Q: How does a binder hold a surface where a few nonpolar side chains lie among aspartates, histidines and exposed backbone? That is the problem at this site on a Corynebacterium lipoprotein of the LppP/LprE family.

Target sequence: MAGTVDATAEAADVCMTNADDPAIVEGNAALNRDHSTAHGDWTYTGDSNFNHCSDLTYAVATQGGQGNGAPLTVLMLFHQGQYVGIDSNHPQHAERVTANPDGSITVVYRDVEAQNIAGAPNADAHEYTSEVTYFWDGEKVDHHGRIPNLSYPEF

Starting minibinder: QSPYERAYEEKLRAYKAFVEERKKRRKERKKKGKGKDKKKAKEEEEKEARQEMALKIMLDTAKEELRYYLRYGPEAAARWLAQ

Predicted complex (target, then binder):
Amino acid sequence: MAGTVDATAEAADVCMTNADDPAIVEGNAALNRDHSTAHGDWTYTGDSNFNHCSDLTYAVATQGGQGNGAPLTVLMLFHQGQYVGIDSNHPQHAERVTANPDGSITVVYRDVEAQNIAGAPNADAHEYTSEVTYFWDGEKVDHHGRIPNLSYPEF
Amino acid sequence: QSPYERAYEEKLRAYKAFVEERKKRRKERKKKGKGKDKKKAKEEEEKEARQEMALKIMLDTAKEELRYYLRYGPEAAARWLAQ
């Protein structure tokens, strides 16, 4: 029964989480075509719940900035294994990403706008967050919660 | 009119009123020119900028809640707030 054709078919369940799936590489290429910045390309971090079956999965990319503080983050988003876009095209830092049992994805962002309103030092930056939950509404990605930092320029 | 619409309208009114008042204050500071009051004028600009941003954040929060309510209905909106 040892076939040569079928290493992928026998070895993989496409509904299982695979953070090394080639579709993530394709998504990262699309991310960089659509959303590159003056600081260069986005690089996938390995943080993902990707599979080919779920309505919504994510893969985290960062843009590692030399000499500019904390790196920016973006979430690549996928519907049934196909890249459908990103969480936000404004500068964000996602401190935590949680895949919820109902298939939604909750992101805790640093809220730089709120920190600035408070006049708080960077040592306290972790106290200023905004929680946003992304979900597949049956047709597209939507969210509830306030996406922060929208006063900063889009990329 | 729903509570979400009232909240949005209240925040919009407050934001617009502050923006108009800030325009007047900035014009008046320009007329006075520079001098020993330059530091005070800068401090007033910074304080006003923070207040305008705070009002904008409150407006955007109310707008997002209204958008969600209009799209998914009052039961979905209530469940979201309860989380």

A: It needs to cover the nonpolar patches while giving nearby polar groups suitable partners. All structures and binding effects here come from computation, with nothing measured.

Q: The first step puts aspartate in place of the binder's Ala41 and phenylalanine in place of Tyr68. What happens?

A: Ala41 has no lasting target contact, while Tyr68 rests against the target's Phe135 and His144. The pair is expected to reduce affinity greatly, so the start remains the running best. No reliable bound arrangement emerges, and the effects of the added charge and the missing hydroxyl cannot be separated.

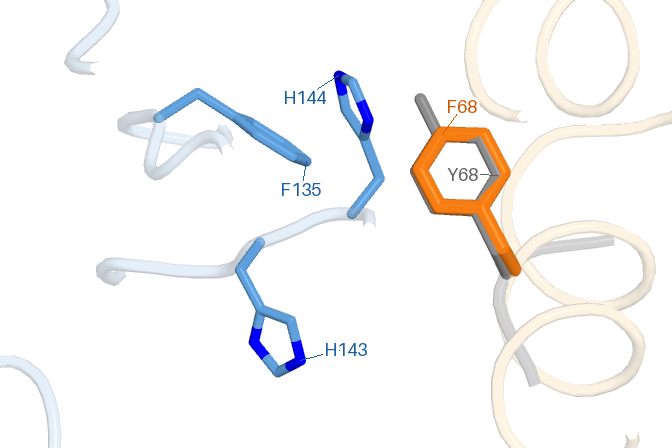
Phenylalanine (orange) in place of Tyr68 (gray), overlaid on the earlier pose beside the target's Phe135, His143 and His144 (blue). Dashes in these pictures mark polar contacts in a single prediction; the description keeps to bonds found in a majority of the models.

Q: What about tyrosine in place of Thr61 and leucine in place of Tyr68?

A: Thr61 grazes the target's Arg146, and Tyr68 meets its Phe135 and His144. This variant ranks far lower and cannot be placed with confidence. Crowding at 61 or losing the ring at 68 could be responsible.

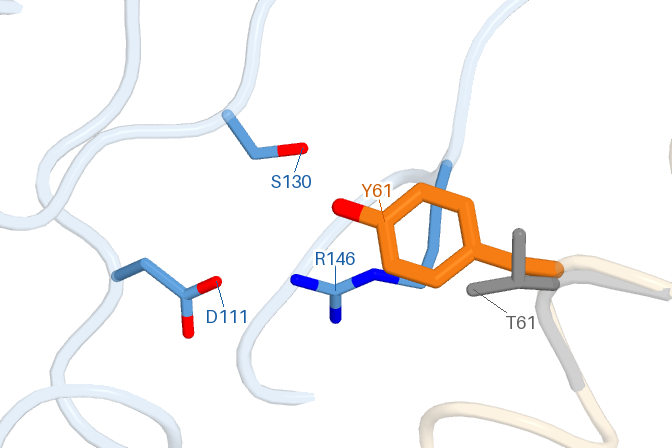
Tyrosine in place of Thr61, overlaid near the target's Asp111, Ser130 and Arg146.

Q: And glycine in place of Glu64, with asparagine in place of Trp80?

A: Glu64 hydrogen-bonds to the target's His143; Trp80 bonds to its His144 and covers its Gly145. A much weaker binder is expected. Its position is uncertain, but both replacements shorten contacting side chains, and glycine may also loosen the helix.

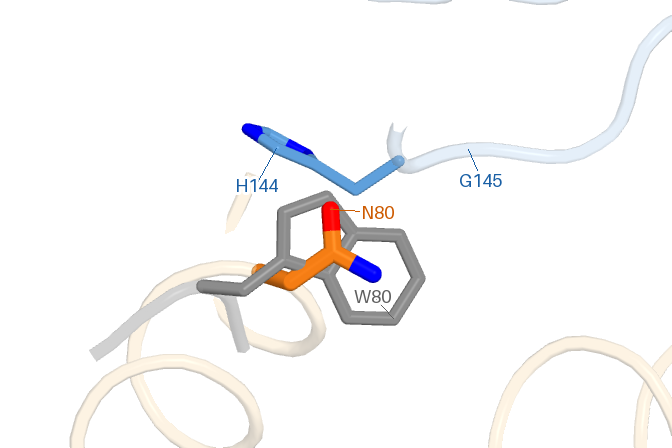
Asparagine in place of Trp80, overlaid near the target's His144 and Gly145.

Q: How do tryptophan in place of Arg50 and phenylalanine in place of Ile57 fare?

A: Both original residues lean on the target's Ile117, and Ile57 also reaches its Glu113 and Arg146. The step is predicted to be strongly deleterious. There is no dependable complex to inspect, though bulky rings may fit poorly against this target helix.

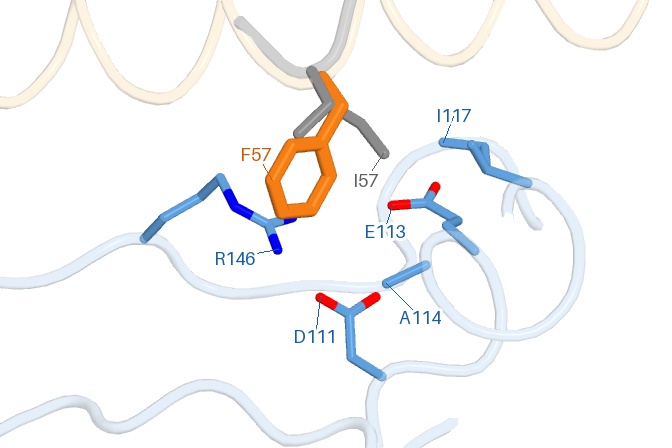
Phenylalanine in place of Ile57, overlaid near the target's Glu113, Ile117 and Arg146.

Q: What comes of glutamate in place of Gln51 and glycine in place of Pro74?

A: Neither position holds a contact with the target. The pair is expected to enhance affinity, and this design becomes the running best. The new residues make no persistent contact either, and the binder's Glu64 loses its hydrogen bond to the target's His143, so the contacts do not explain the gain.

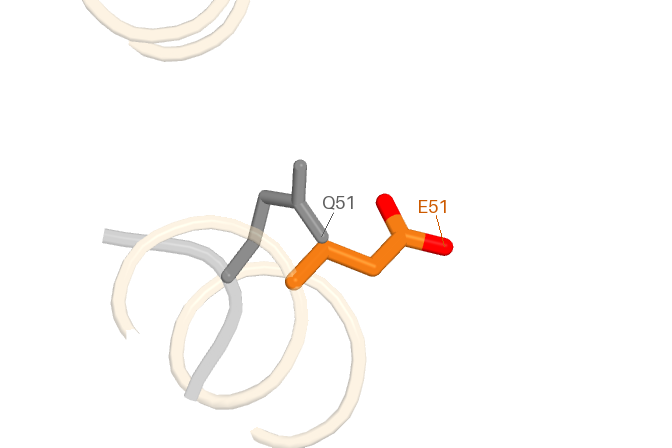
Glutamate in place of Gln51, with no target residue near enough to show.

Q: On that design, what about phenylalanine in place of Arg50 and threonine in place of Arg67?

A: Arg50 lies against the target's Ile117. Arg67 forms a salt bridge with the target's Asp142 and a hydrogen bond to its His143 backbone. The result ranks far below the running best, with no trustworthy binding geometry. Threonine, short and uncharged, probably cannot supply those polar links.

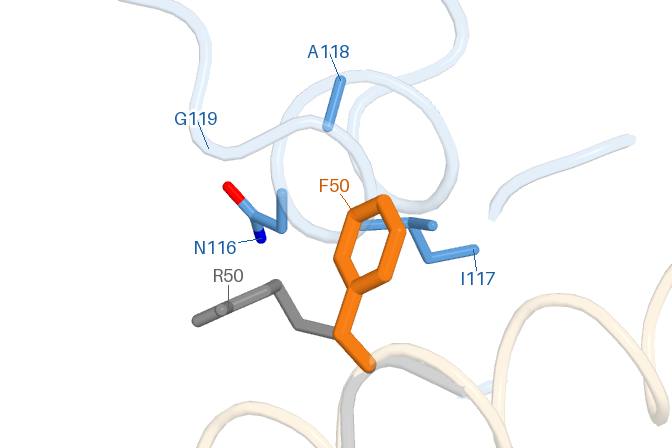
Phenylalanine in place of Arg50, overlaid near the target's Ile117 and Ala118.

Q: And aspartate in place of Arg50, with serine in place of Arg67?

A: The same contacts with the target's Ile117, Asp142 and His143 are involved. Affinity is expected to fall sharply, and no clear complex is predicted. Removing two positive charges and adding a negative one may suit this acidic site poorly.

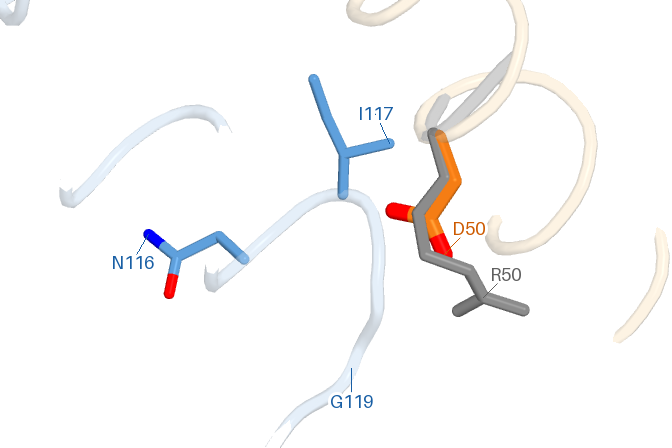
Aspartate in place of Arg50, overlaid near the target's Asn116, Ile117 and Gly119.

Q: What follows from leucine in place of Arg67 and threonine in place of Tyr68?

A: These neighbors together engage the target's Phe135 and its strand from Asp142 to His144. Replacing them is predicted to be highly deleterious. The binder's placement is unresolved, plausibly because a salt bridge and aromatic packing disappear together.

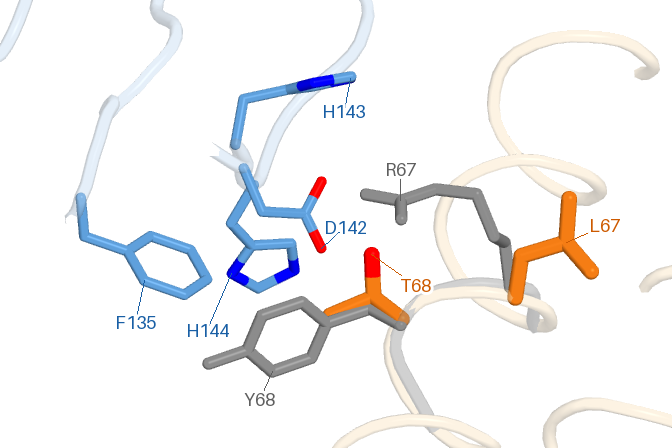
Leucine in place of Arg67 and threonine in place of Tyr68, overlaid near the target's Phe135, Asp142 and His144.

Q: How about methionine in place of Ile57 and histidine in place of Arg67?

A: Ile57 sits among the target's Glu113, Ile117 and Arg146, while Arg67 pairs with its Asp142. This design ranks much lower and lacks a convincing bound structure. Histidine is shorter than arginine and mostly neutral, so it may not sustain the pairing, though methionine could also contribute.

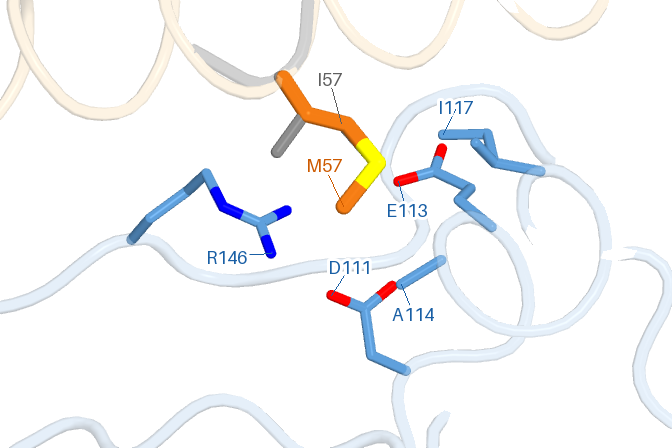
Methionine in place of Ile57, overlaid near the target's Glu113, Ile117 and Arg146.

Q: And glutamate in place of Ile57, with threonine in place of Tyr68?

A: Ile57 touches the target's helix and Arg146, and Tyr68 its Phe135 and His144. The variant is expected to be a far weaker binder. Its contacts cannot be read reliably, but glutamate might be repelled by the target's Glu113, and threonine offers no ring.

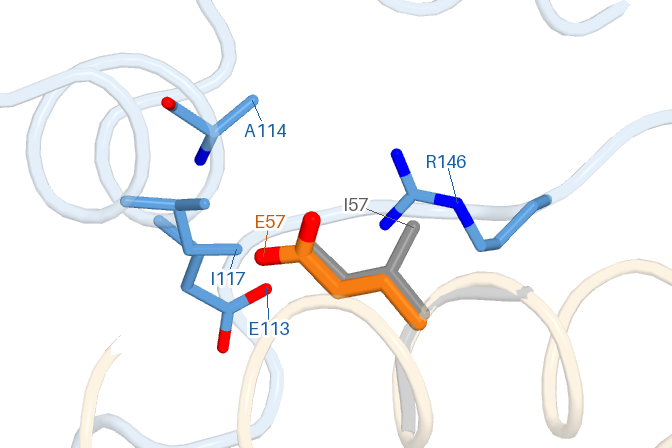
Glutamate in place of Ile57, overlaid near the target's Glu113, Ile117 and Arg146.

Q: What do alanine in place of Glu46 and leucine in place of Ala77 do?

A: Neither original residue consistently reaches the target. The step is predicted to be beneficial, and both replacements join the running best. Leu77 now brushes the target's His144. The binder's Met53 gains contact with the target's Ala114, while its Ala54 and Ile57 leave the target's Ile117, and Ile57 also leaves the target's Glu113. A small shift in seating may help, but neither replacement can be credited alone.

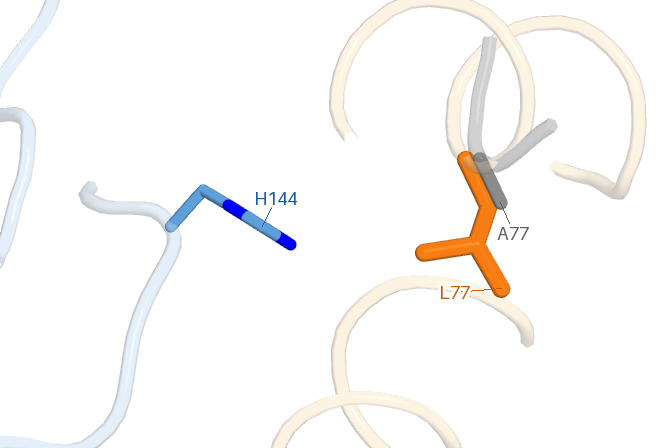
Leucine in place of Ala77, beside the target's His144.

Q: What about phenylalanine in place of Tyr68 and threonine in place of Leu81?

A: Tyr68 lies against the target's Phe135 and His144, and Leu81 just reaches that histidine. The design ranks higher and becomes the running best. Both new residues keep those contacts, while the binder's Glu64 loses a hydrogen bond to the target's Gly145 backbone, so the contacts offer no clear reason. The hydroxyl at 68 seems dispensable here, suggesting that the first step suffers from aspartate at 41 or from its different background.

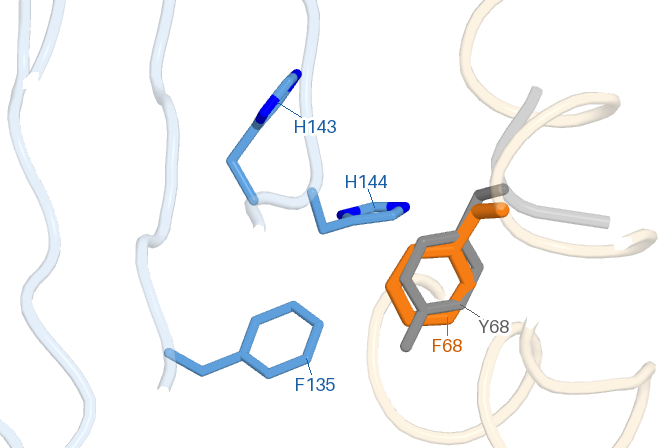
Phenylalanine in place of Tyr68, beside the target's Phe135, His143 and His144.

Q: And alanine in place of Arg6, with tyrosine in place of Phe68?

A: Arg6 has no regular partner on the target; Phe68 meets the target's Phe135 and His144. This pair is expected to reduce affinity and is not kept. Tyrosine touches the same residues. That fits a preference for phenylalanine, although losing Arg6 could matter too.

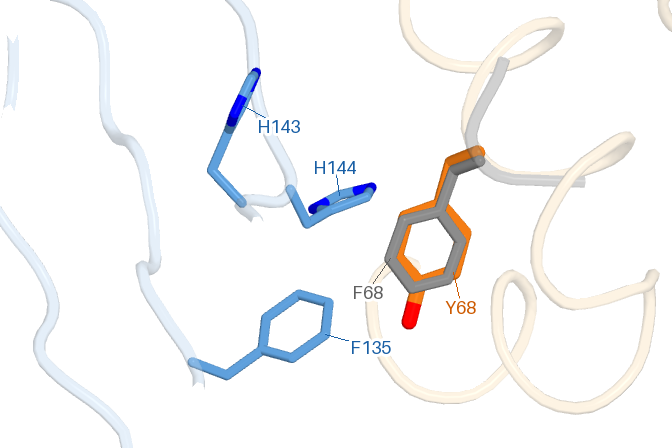
Tyrosine in place of Phe68, beside the target's Phe135, His143 and His144.

Q: How do glutamate in place of Ile57 and tyrosine in place of Arg71 compare?

A: Ile57 now rests on the target's Arg146. Arg71 forms a salt bridge with the target's Asp137, close to its similarly positive Lys140. The variant ranks far lower, without a credible bound arrangement. The missing bridge may matter, as may glutamate at 57, present in two steep declines.

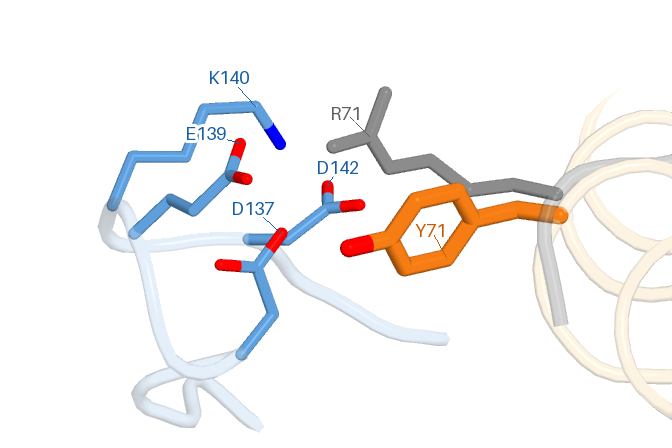
Tyrosine in place of Arg71, overlaid near the target's Asp137, Lys140 and Asp142.

Q: What happens with glycine in place of Arg50 and glutamine in place of Glu64?

A: Arg50 covers the target's Ile117 and Ala118, and Glu64 its Gly145. A large reduction in affinity is expected. The binding geometry is unclear; glycine removes side-chain packing and may destabilize the helix, but the charge at 64 could also count.

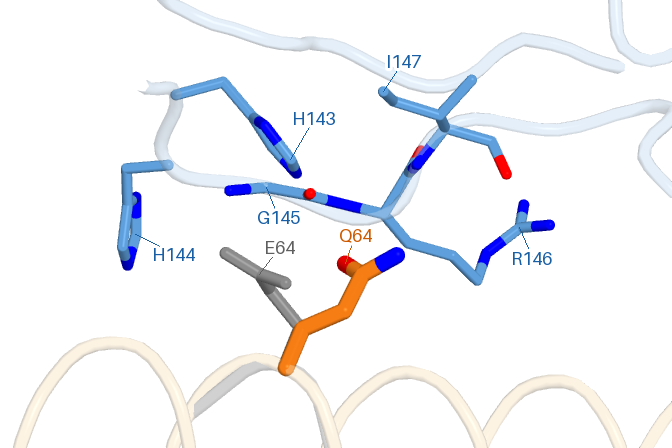
Glutamine in place of Glu64, overlaid near the target's His143, Gly145 and Arg146.

Q: And methionine in place of Trp80, with leucine in place of Thr81?

A: Trp80 presses on the target's Thr133 and His144, and Thr81 skims that histidine. This is expected to be a stronger binder, making it the running best. Met80 keeps both contacts and adds the target's Phe135, while the restored Leu81 stays marginal. Flexible methionine may follow this surface better, though its effect is not isolated.

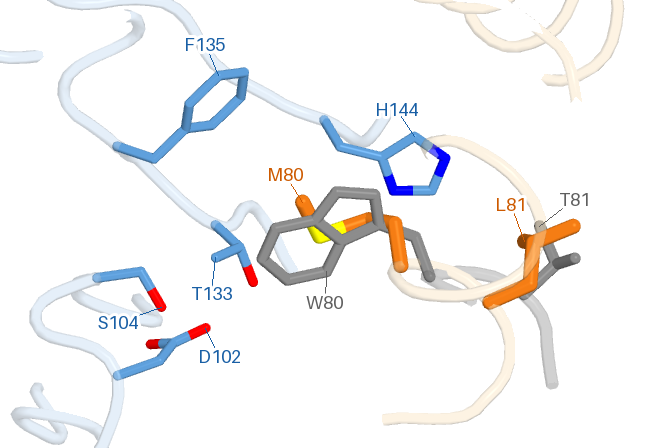
Methionine in place of Trp80 and leucine in place of Thr81, beside the target's Thr133, Phe135 and His144.

Q: What about aspartate in place of both Thr61 and Leu81?

A: They lightly touch the target's Arg146 and His144, respectively. The step is predicted to be roughly neutral, and the running best stays. Asp61 forms a salt bridge with that arginine, while the binder's Asp81 and Glu65 hydrogen-bond to that histidine. The cost of stripping water from charged groups may cancel the new bonds.

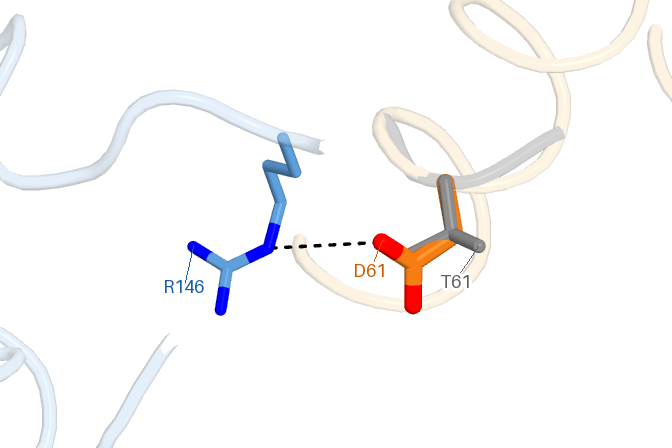
Aspartate in place of Thr61, beside the target's Arg146.

Q: Which design is best overall?

A: It carries Ala46, Glu51, Phe68, Gly74, Leu77 and Met80, and ranks far higher than the start, with a confidently predicted interface.

Its sequence: QSPYERAYEEKLRAYKAFVEERKKRRKERKKKGKGKDKKKAKEEEAKEAREEMALKIMLDTAKEELRFYLRYGGEALARMLAQ

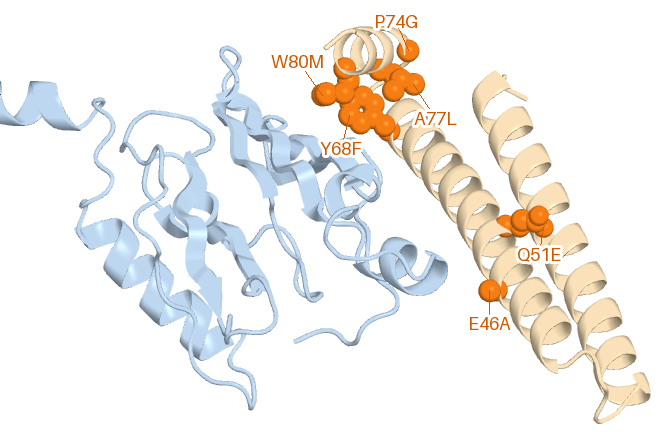
The final complex, with the target pale blue, the binder pale orange and side chains that differ from the start as orange spheres.

Q: What does this target want from a binder?

A: The predictions favor nonpolar cover over the target's Phe135 and His144, supplied by an aromatic ring at binder position 68 and methionine at 80. Beside these, they favor arginine at 67, reaching the target's Asp142 and His143 backbone. The binder's Tyr72, never varied, hydrogen-bonds to the target's Asp137 and Asp142, and its Glu64 to the target's Gly145 backbone. Farther along, the binder's long Arg50 and Met53 cover the target's Ile117, while its nonpolar Ile57 meets the target's Arg146.

The predictions disfavor shortening the binder's Arg67, removing the ring at 68, or replacing Arg50, Ile57, Glu64 or Arg71, although all that evidence comes from paired replacements. Extra polar bonds from positions 61 and 81 bring no clear predicted gain.